Side-chain replacements in a minibinder against a DUF1569 protein

The target was a DUF1569 domain-containing protein from Planctomycetia.

Target sequence: MGNQAERRELTFQNLDEVVAEVERLAAGEVRTTGKHNFGQILNHLALAHDVSSGRIHAPPPPFFMRAMMPLIRRMVISTKPLKPGVKLPASGEAYFWPDKEFDIAAEVEHLKNSVEYYKTHGPLAKHPFFGKLSAEEADQLNCRHAALHLSFVHPVLSQ

Starting binder sequence: DEDEEEIENLTPEAVEEMMEFYYRFVEALIEAAKDGDIKAVDLREAYDIFRTFRDRLQARGLLNAKHLALFRRILERLEAQIKASQ

The two are predicted to dock like this:
Amino acid sequence: MGNQAERRELTFQNLDEVVAEVERLAAGEVRTTGKHNFGQILNHLALAHDVSSGRIHAPPPPFFMRAMMPLIRRMVISTKPLKPGVKLPASGEAYFWPDKEFDIAAEVEHLKNSVEYYKTHGPLAKHPFFGKLSAEEADQLNCRHAALHLSFVHPVLSQ
Amino acid sequence: DEDEEEIENLTPEAVEEMMEFYYRFVEALIEAAKDGDIKAVDLREAYDIFRTFRDRLQARGLLNAKHLALFRRILERLEAQIKASQ
């Protein structure tokens, strides 16, 4: 049995709060307690918004995930905070969690551009993985998704 | 169907990834059921899906004894939670 990584309590009412928290974290030193560093988390959140808005096209999930998508959807449209999920299959892992170094300032700008595009064009009525989502469901899912991943990012006080 | 091509091309490494995903997904599903986000009918749907995939993969010779034991554990945990959720 493995240990769970340390997480902060986070809740976002809207995507503007997500951007504000990202800017706050980027203004100082951070440490991460999960598998991924801050740059990887920023890139992942930007990609998730880009997929949700149709700005980019993700590869389809493998058959064994597709069979579970209706159940996954029911779990993710809950109003409760998202819990750490299962490890993605290798193709999804490579796409949504690229194994490379990211410049923090660049990925903050990437996420902001992705959020701006999302707000301007709206989420796709049919999410590529989860199917039909109302705009409110998509907004709340993206807020909870950001809260999940940013919960592993801890500000380091410089005093 | 579309799944058959993917199943036919499964490597042993992909089977291990699938089993890890399913085991962790069942843990998440049971936790969601305890929180009231997933109902007994949803757990029954999951049970039937896991059983069907186990049978399809076993018929193709893709599962070893460890995998069958993991599927058995998954199905047992789902059945216990279905009873607890009724």

All structures and effects on binding were computed from predicted interfaces, not measured.

1. The first mutant, p.Glu31Val, replaced a glutamate in binder helix 2 that lay against target Lys83 and formed a salt bridge with it. Predicted binding was unchanged, and the starting design remained the running best. Valine only grazed the lysine, suggesting that this charge pair was dispensable.

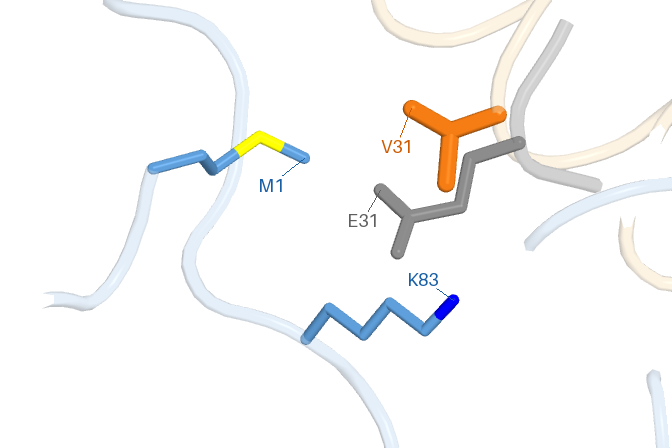
Binder p.Glu31Val beside target Met1 and Lys83, with the old side chain gray, the new one orange and target residues blue. Only one of the repeated predictions is pictured each time, with dashes for its possible hydrogen bonds; only those that persist from model to model count as bonds in the text.

2. In helix 1, p.Glu6Lys reversed the charge of a residue that paired with target Arg66, touched target Phe63 and hydrogen-bonded to its backbone. Computed binding held steady. Lysine still touched Phe63 but put a positive charge near Arg66, so the original polar contacts probably contributed little.

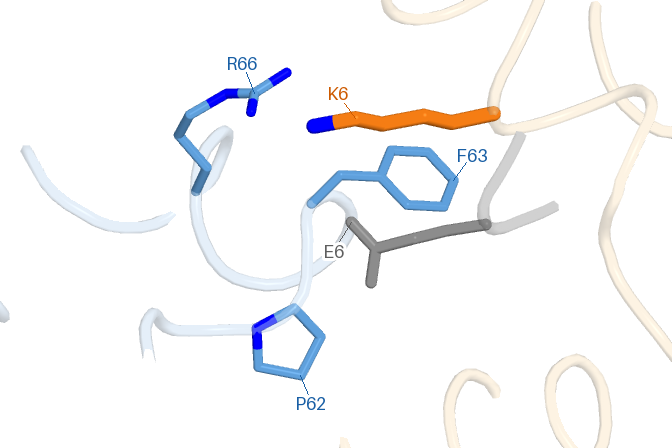
Binder p.Glu6Lys with target Pro62, Phe63 and Arg66.

3. Before p.Glu17Leu/p.Ala28Tyr/p.Asp37Gln/p.Phe50Tyr, these binder residues respectively bonded to the target's Ala90 backbone, grazed its Met75, touched its Lys80 and rested on its Met68. The predicted effect was neutral, and none was kept. Leucine lost the backbone bond, while binder Tyr28 reached target Met75, Lys83 and Val86. Glutamine hydrogen-bonded to target Ser78 and the Met75 backbone, and binder Tyr50 stayed on Met68. Gains and losses may have cancelled.

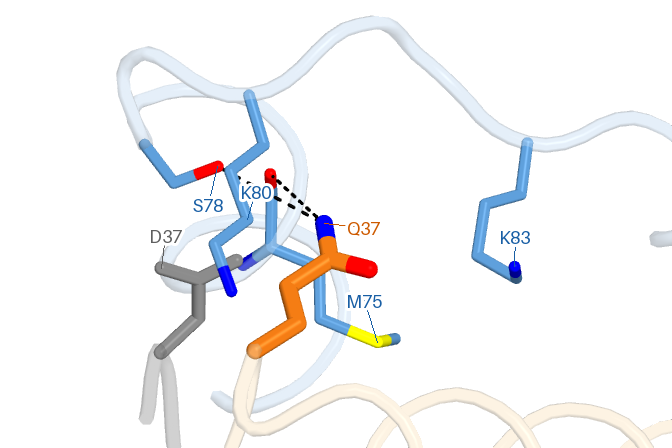
Binder p.Asp37Gln with target Met75, Ser78, Lys80 and Lys83.

4. In helix 3, p.Phe53Gln removed a ring that lay against target Phe63, Phe64 and Ala67. Predicted binding was improved, and this mutant became the running best. Glutamine retained only the Ala67 contact, while binder Glu6 gained one with target Pro62. A slimmer, flexible side chain may have fitted better beside the target's rings, although the contacts alone did not explain the gain.

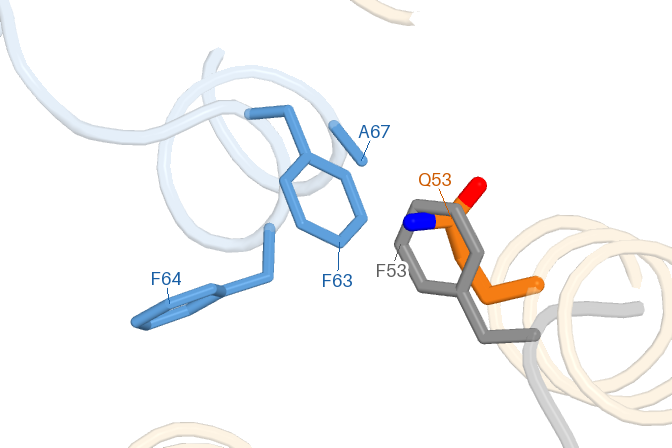
Binder p.Phe53Gln with target Phe63, Phe64 and Ala67.

5. The helix 2 replacement p.Phe25Ile shrank a side chain spanning target Met68, Leu71, Ile72 and Met75. Computed binding stayed level. Isoleucine held only Ile72, but new contacts from binder Phe21, Arg24 and Ala28 to target Met68, Lys87 and Met75, respectively, may have compensated.

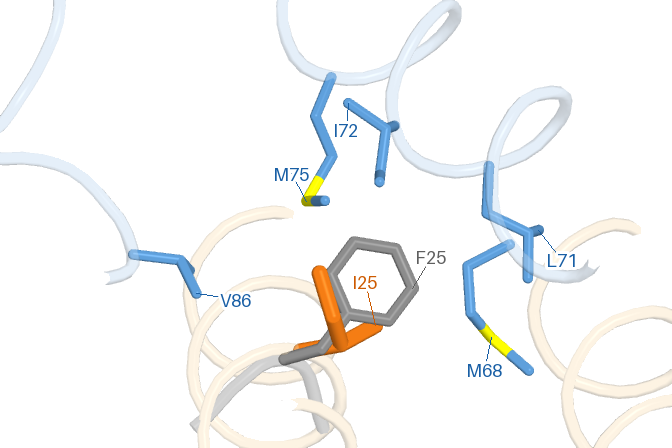
Binder p.Phe25Ile with target Met68, Leu71, Ile72 and Met75.

6. In p.Met18Leu/p.Phe25Tyr/p.Glu31Asp/p.Gln53Glu, the old residues touched, in order, the target's Phe63 and Phe64, its patch around Ile72, its Lys83 (marginally) and its Ala67. Predicted binding was unchanged. Leucine kept only Phe64, tyrosine added a bond to the Ile72 backbone, aspartate had no stable partner, and glutamate stayed on Ala67. Binder Tyr22 lost its hydrogen bond to the target Phe64 backbone. The largely preserved hydrophobic packing probably mattered more than these shifts.

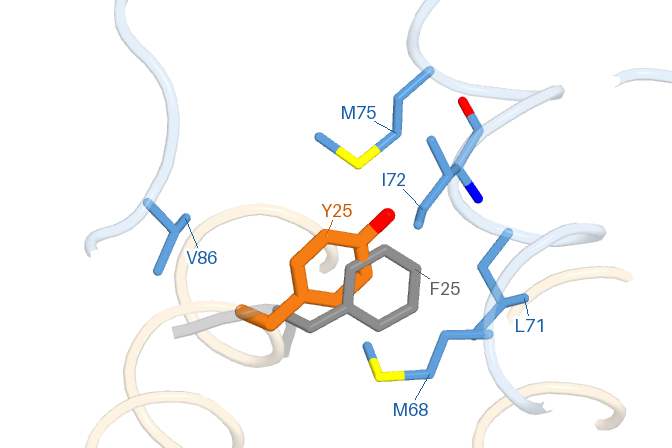
Binder p.Phe25Tyr with target Met68, Leu71, Ile72 and Met75.

7. In helix 4, p.Arg73Glu reversed a charge that had no lasting contact with the target. The predicted effect was neutral. Glutamate also stayed clear of the interface, which likely explained the tolerance, although binder Glu17 lost its bond to the target Ala90 backbone.

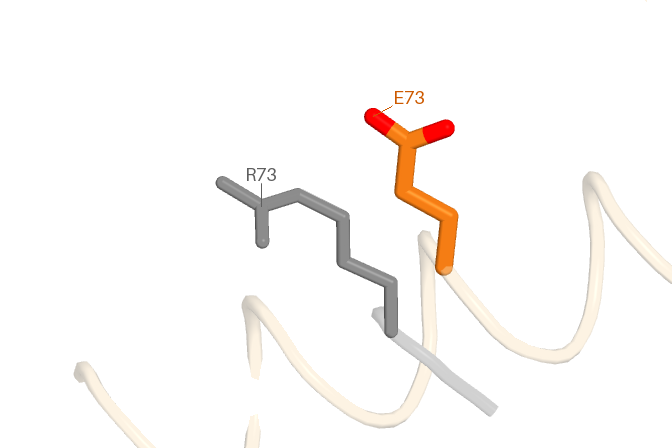
Binder p.Arg73Glu, with no target residue near enough to draw.

8. The helix 1 mutant p.Asp3Tyr replaced an aspartate that touched target Phe63 and formed a salt bridge with target Arg66. Computed binding remained about the same. Tyrosine lay against target Phe63 and Ala67 and bonded to the latter's backbone, apparently an even trade for the charge pair.

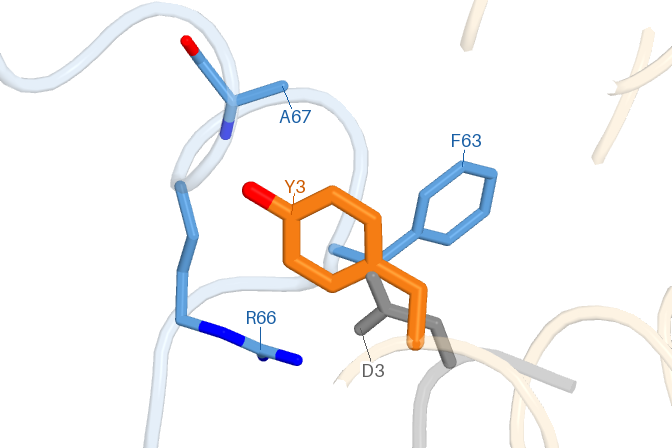
Binder p.Asp3Tyr with target Phe63, Arg66 and Ala67.

9. The mutant p.Glu6Ile/p.Ala14Thr/p.Glu17Arg/p.Leu57Phe spanned three helices. Binder Glu6 had engaged target Pro62, Phe63 and Arg66, and binder Glu17 target Pro89 and Ala90; the alanine had grazed target Phe64, and the leucine had touched Phe63. Computed binding went down, and the set was dropped. Isoleucine and phenylalanine touched Phe63, threonine and arginine only brushed Phe64, and the glutamates' polar contacts disappeared. Each glutamate had been replaced before without penalty, so their joint loss or the particular new side chains may have been responsible.

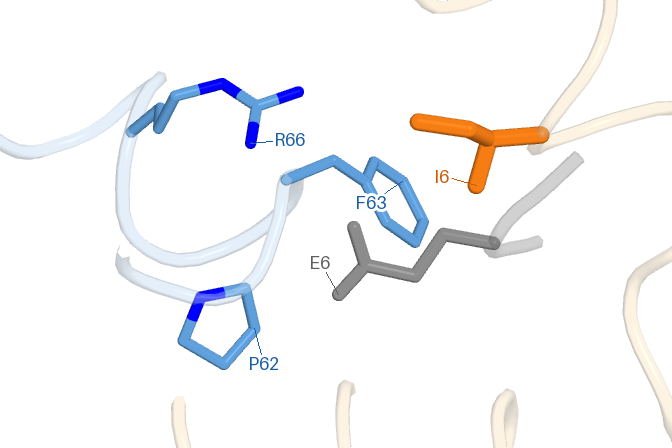
Binder p.Glu6Ile with target Pro62, Phe63 and Arg66.

10. With p.Glu31Tyr, a ring replaced a glutamate that scarcely reached target Lys83 in the running best. Predicted binding was unchanged. Tyrosine settled against the lysine, but as with valine earlier, the identity of this residue seemed to matter little.

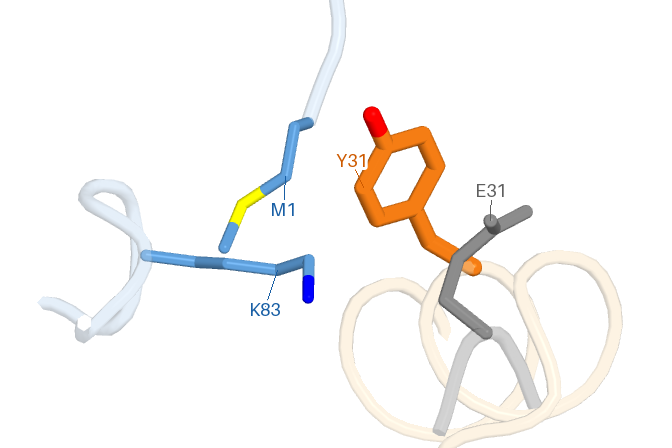
Binder p.Glu31Tyr with target Met1 and Lys83.

11. In helix 3, p.Ile49Val trimmed a side chain resting on target Ala67 and Met68. The predicted effect was neutral. Valine preserved that packing, so the extra carbon appeared unnecessary.

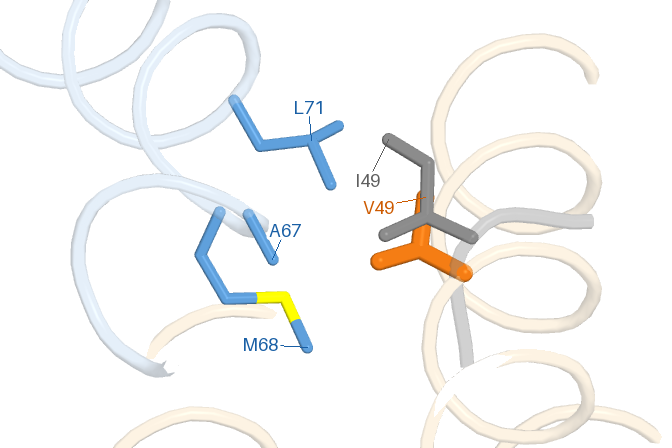
Binder p.Ile49Val with target Ala67, Met68 and Leu71.

12. The helix 1 replacement p.Ile7Thr introduced a hydroxyl where isoleucine met target Phe63. Computed binding held level. Threonine still touched the ring, perhaps because it shares isoleucine's branching and retains a methyl group.

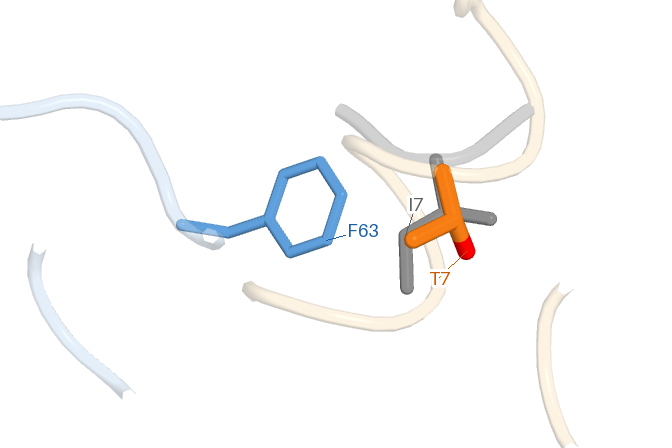
Binder p.Ile7Thr with target Phe63.

13. In helix 3, p.Leu57Ala shortened another side chain lying against target Phe63. Predicted binding was unaffected. Alanine lost that contact, and binder Tyr22 lost its bond to the target backbone. New packing by binder Glu17, Phe21 and Arg24 may have made up the difference.

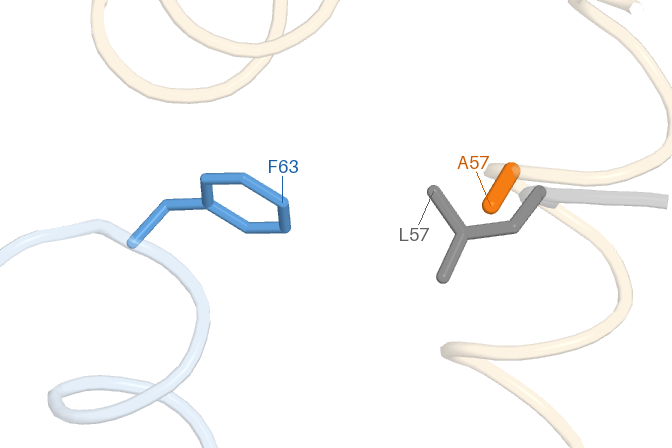
Binder p.Leu57Ala with target Phe63.

14. Before p.Leu10Ile/p.Glu45Arg/p.Gln53Met/p.Arg73Pro, the loop leucine touched target Phe63, the glutamate grazed target Pro70 and Leu71, the glutamine met target Ala67, and the arginine had no stable partner. The predicted effect was neutral. Isoleucine and methionine contacted Phe63, the new arginine rested on Pro70, and proline stayed off the target. Tolerance of methionine hinted that binder position 53 benefited more from losing its ring than from becoming polar.

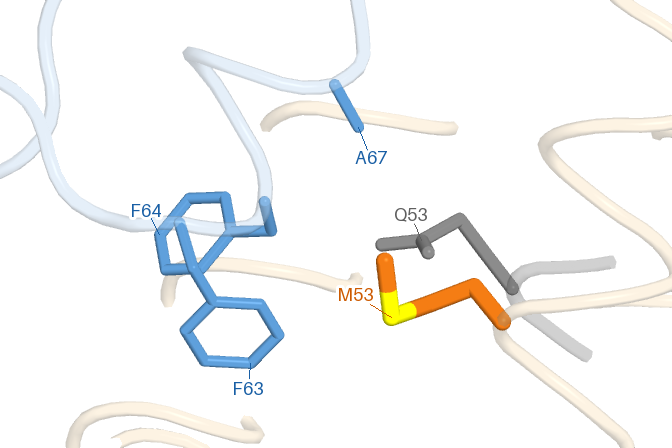
Binder p.Gln53Met with target Phe63, Phe64 and Ala67.

15. The mutant p.Arg24His/p.Phe25Ile/p.Val26Ala/p.Ala28Leu remodelled helix 2. The arginine and valine had lacked lasting target contacts, the phenylalanine had covered target Met68, Leu71, Ile72 and Met75, and the alanine had just reached Met75. Computed binding went up, and all four replacements entered the running best. Histidine hydrogen-bonded to the backbone of target Gly85 and Lys87 and lay against target Val86 and Lys87. Leucine bridged Met75 and Val86, isoleucine kept Met68 and Ile72, and the new alanine made no stable contact. Since p.Phe25Ile alone had been neutral, the added grip on the target loop was a plausible cause, though no single replacement could be credited.

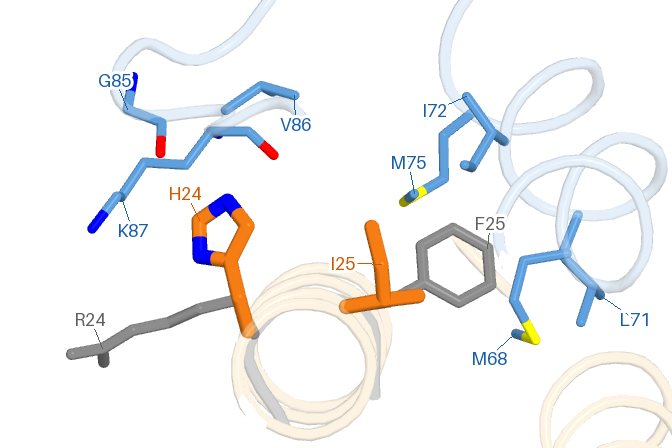
Binder p.Arg24His/p.Phe25Ile with target Met68, Ile72, Met75, Gly85, Val86 and Lys87.

16. Also in helix 2, p.Tyr22Arg replaced a ring that nestled against target Phe64 and Met68 and hydrogen-bonded to the Phe64 backbone. Predicted binding was sharply reduced, and the running best stood. Arginine only skimmed target Phe63 and Phe64, and binder Asp37 lost its contacts with target Lys80. Trading aromatic packing for a charge on a hydrophobic patch was the likely cause, since mutants 6 and 13 had lost the hydrogen bond without penalty.

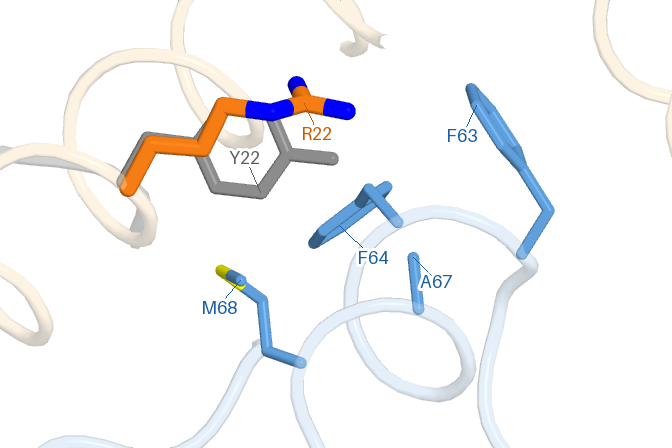
Binder p.Tyr22Arg with target Phe63, Phe64, Ala67 and Met68.

17. In the loop after helix 2, p.Gly36Ala added a methyl group to a residue that brushed target Lys80. Computed binding stayed about the same. Alanine had no lasting target contact. Gains elsewhere, including binder Ile38 against Lys80, may have offset losses such as the salt bridge from binder Asp42 to target Arg74.

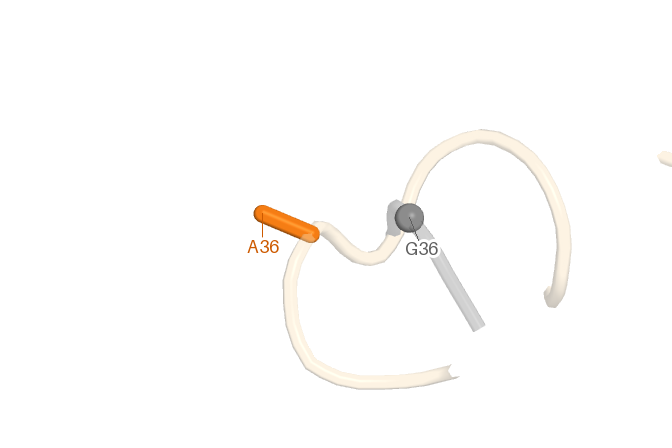
Binder p.Gly36Ala, with no target residue near enough to draw.

18. In the same loop, p.Asp37Asn neutralized an aspartate that lay against target Lys80 and formed salt bridges with it and target Lys83. The predicted effect was positive, and the replacement was kept. Asparagine instead touched target Ser78 and made a backbone hydrogen bond to it, while binder Ala32 and Ile38 gained packing against target Met75. Release from the lysines may have let the loop seat better. Glutamine here had brought no gain in mutant 3, but it was longer and came with other replacements.

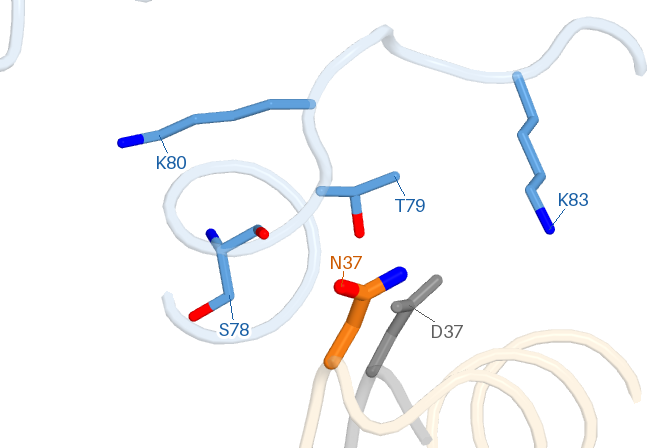
Binder p.Asp37Asn with target Ser78, Thr79, Lys80 and Lys83.

The best design overall was mutant 18, carrying p.Arg24His/p.Phe25Ile/p.Val26Ala/p.Ala28Leu/p.Asp37Asn/p.Phe53Gln. Its predicted binding was greatly improved over the start, and its interface was modelled with confidence.

Final binder sequence: DEDEEEIENLTPEAVEEMMEFYYHIAELLIEAAKDGNIKAVDLREAYDIFRTQRDRLQARGLLNAKHLALFRRILERLEAQIKASQ

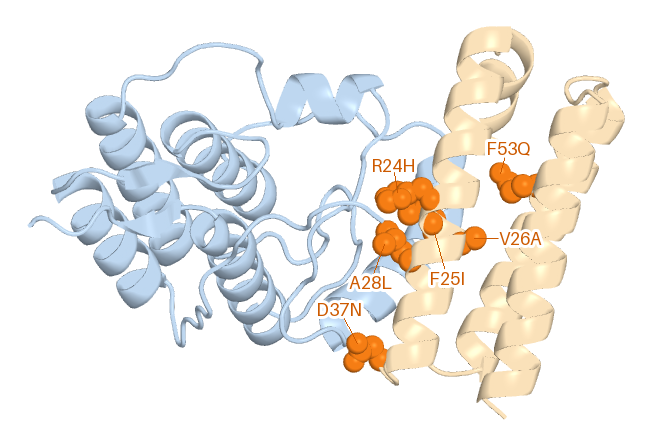
The final complex, with the target pale blue, the binder pale orange and side chains that differ from the start as orange spheres.

The predictions favored hydrophobic cover for the target's helical surface from Phe63 to Met75. The clearest preference was for tyrosine over arginine at binder position 22, against target Phe64 and Met68. Binder Met18, Phe21, Ile49 and Phe50 shared that patch, binder Ile7 and Leu10 covered target Phe63, and binder Leu29, Ala32 and Ile38 met target Met75. Binder position 25 accepted isoleucine or an aromatic ring against target Ile72.

Around this core, the predictions favored a hydrogen-bonding histidine at binder position 24 and a leucine at 28, introduced as part of one set and both reaching the target loop at Val86. They also favored a short neutral amide at 37 and a flexible, nonaromatic residue such as glutamine at 53. They argued against arginine at 22, phenylalanine at 53 and the combined replacements of mutant 9. Individual salt bridges from binder positions 3, 6 and 31 could be given up with little predicted effect.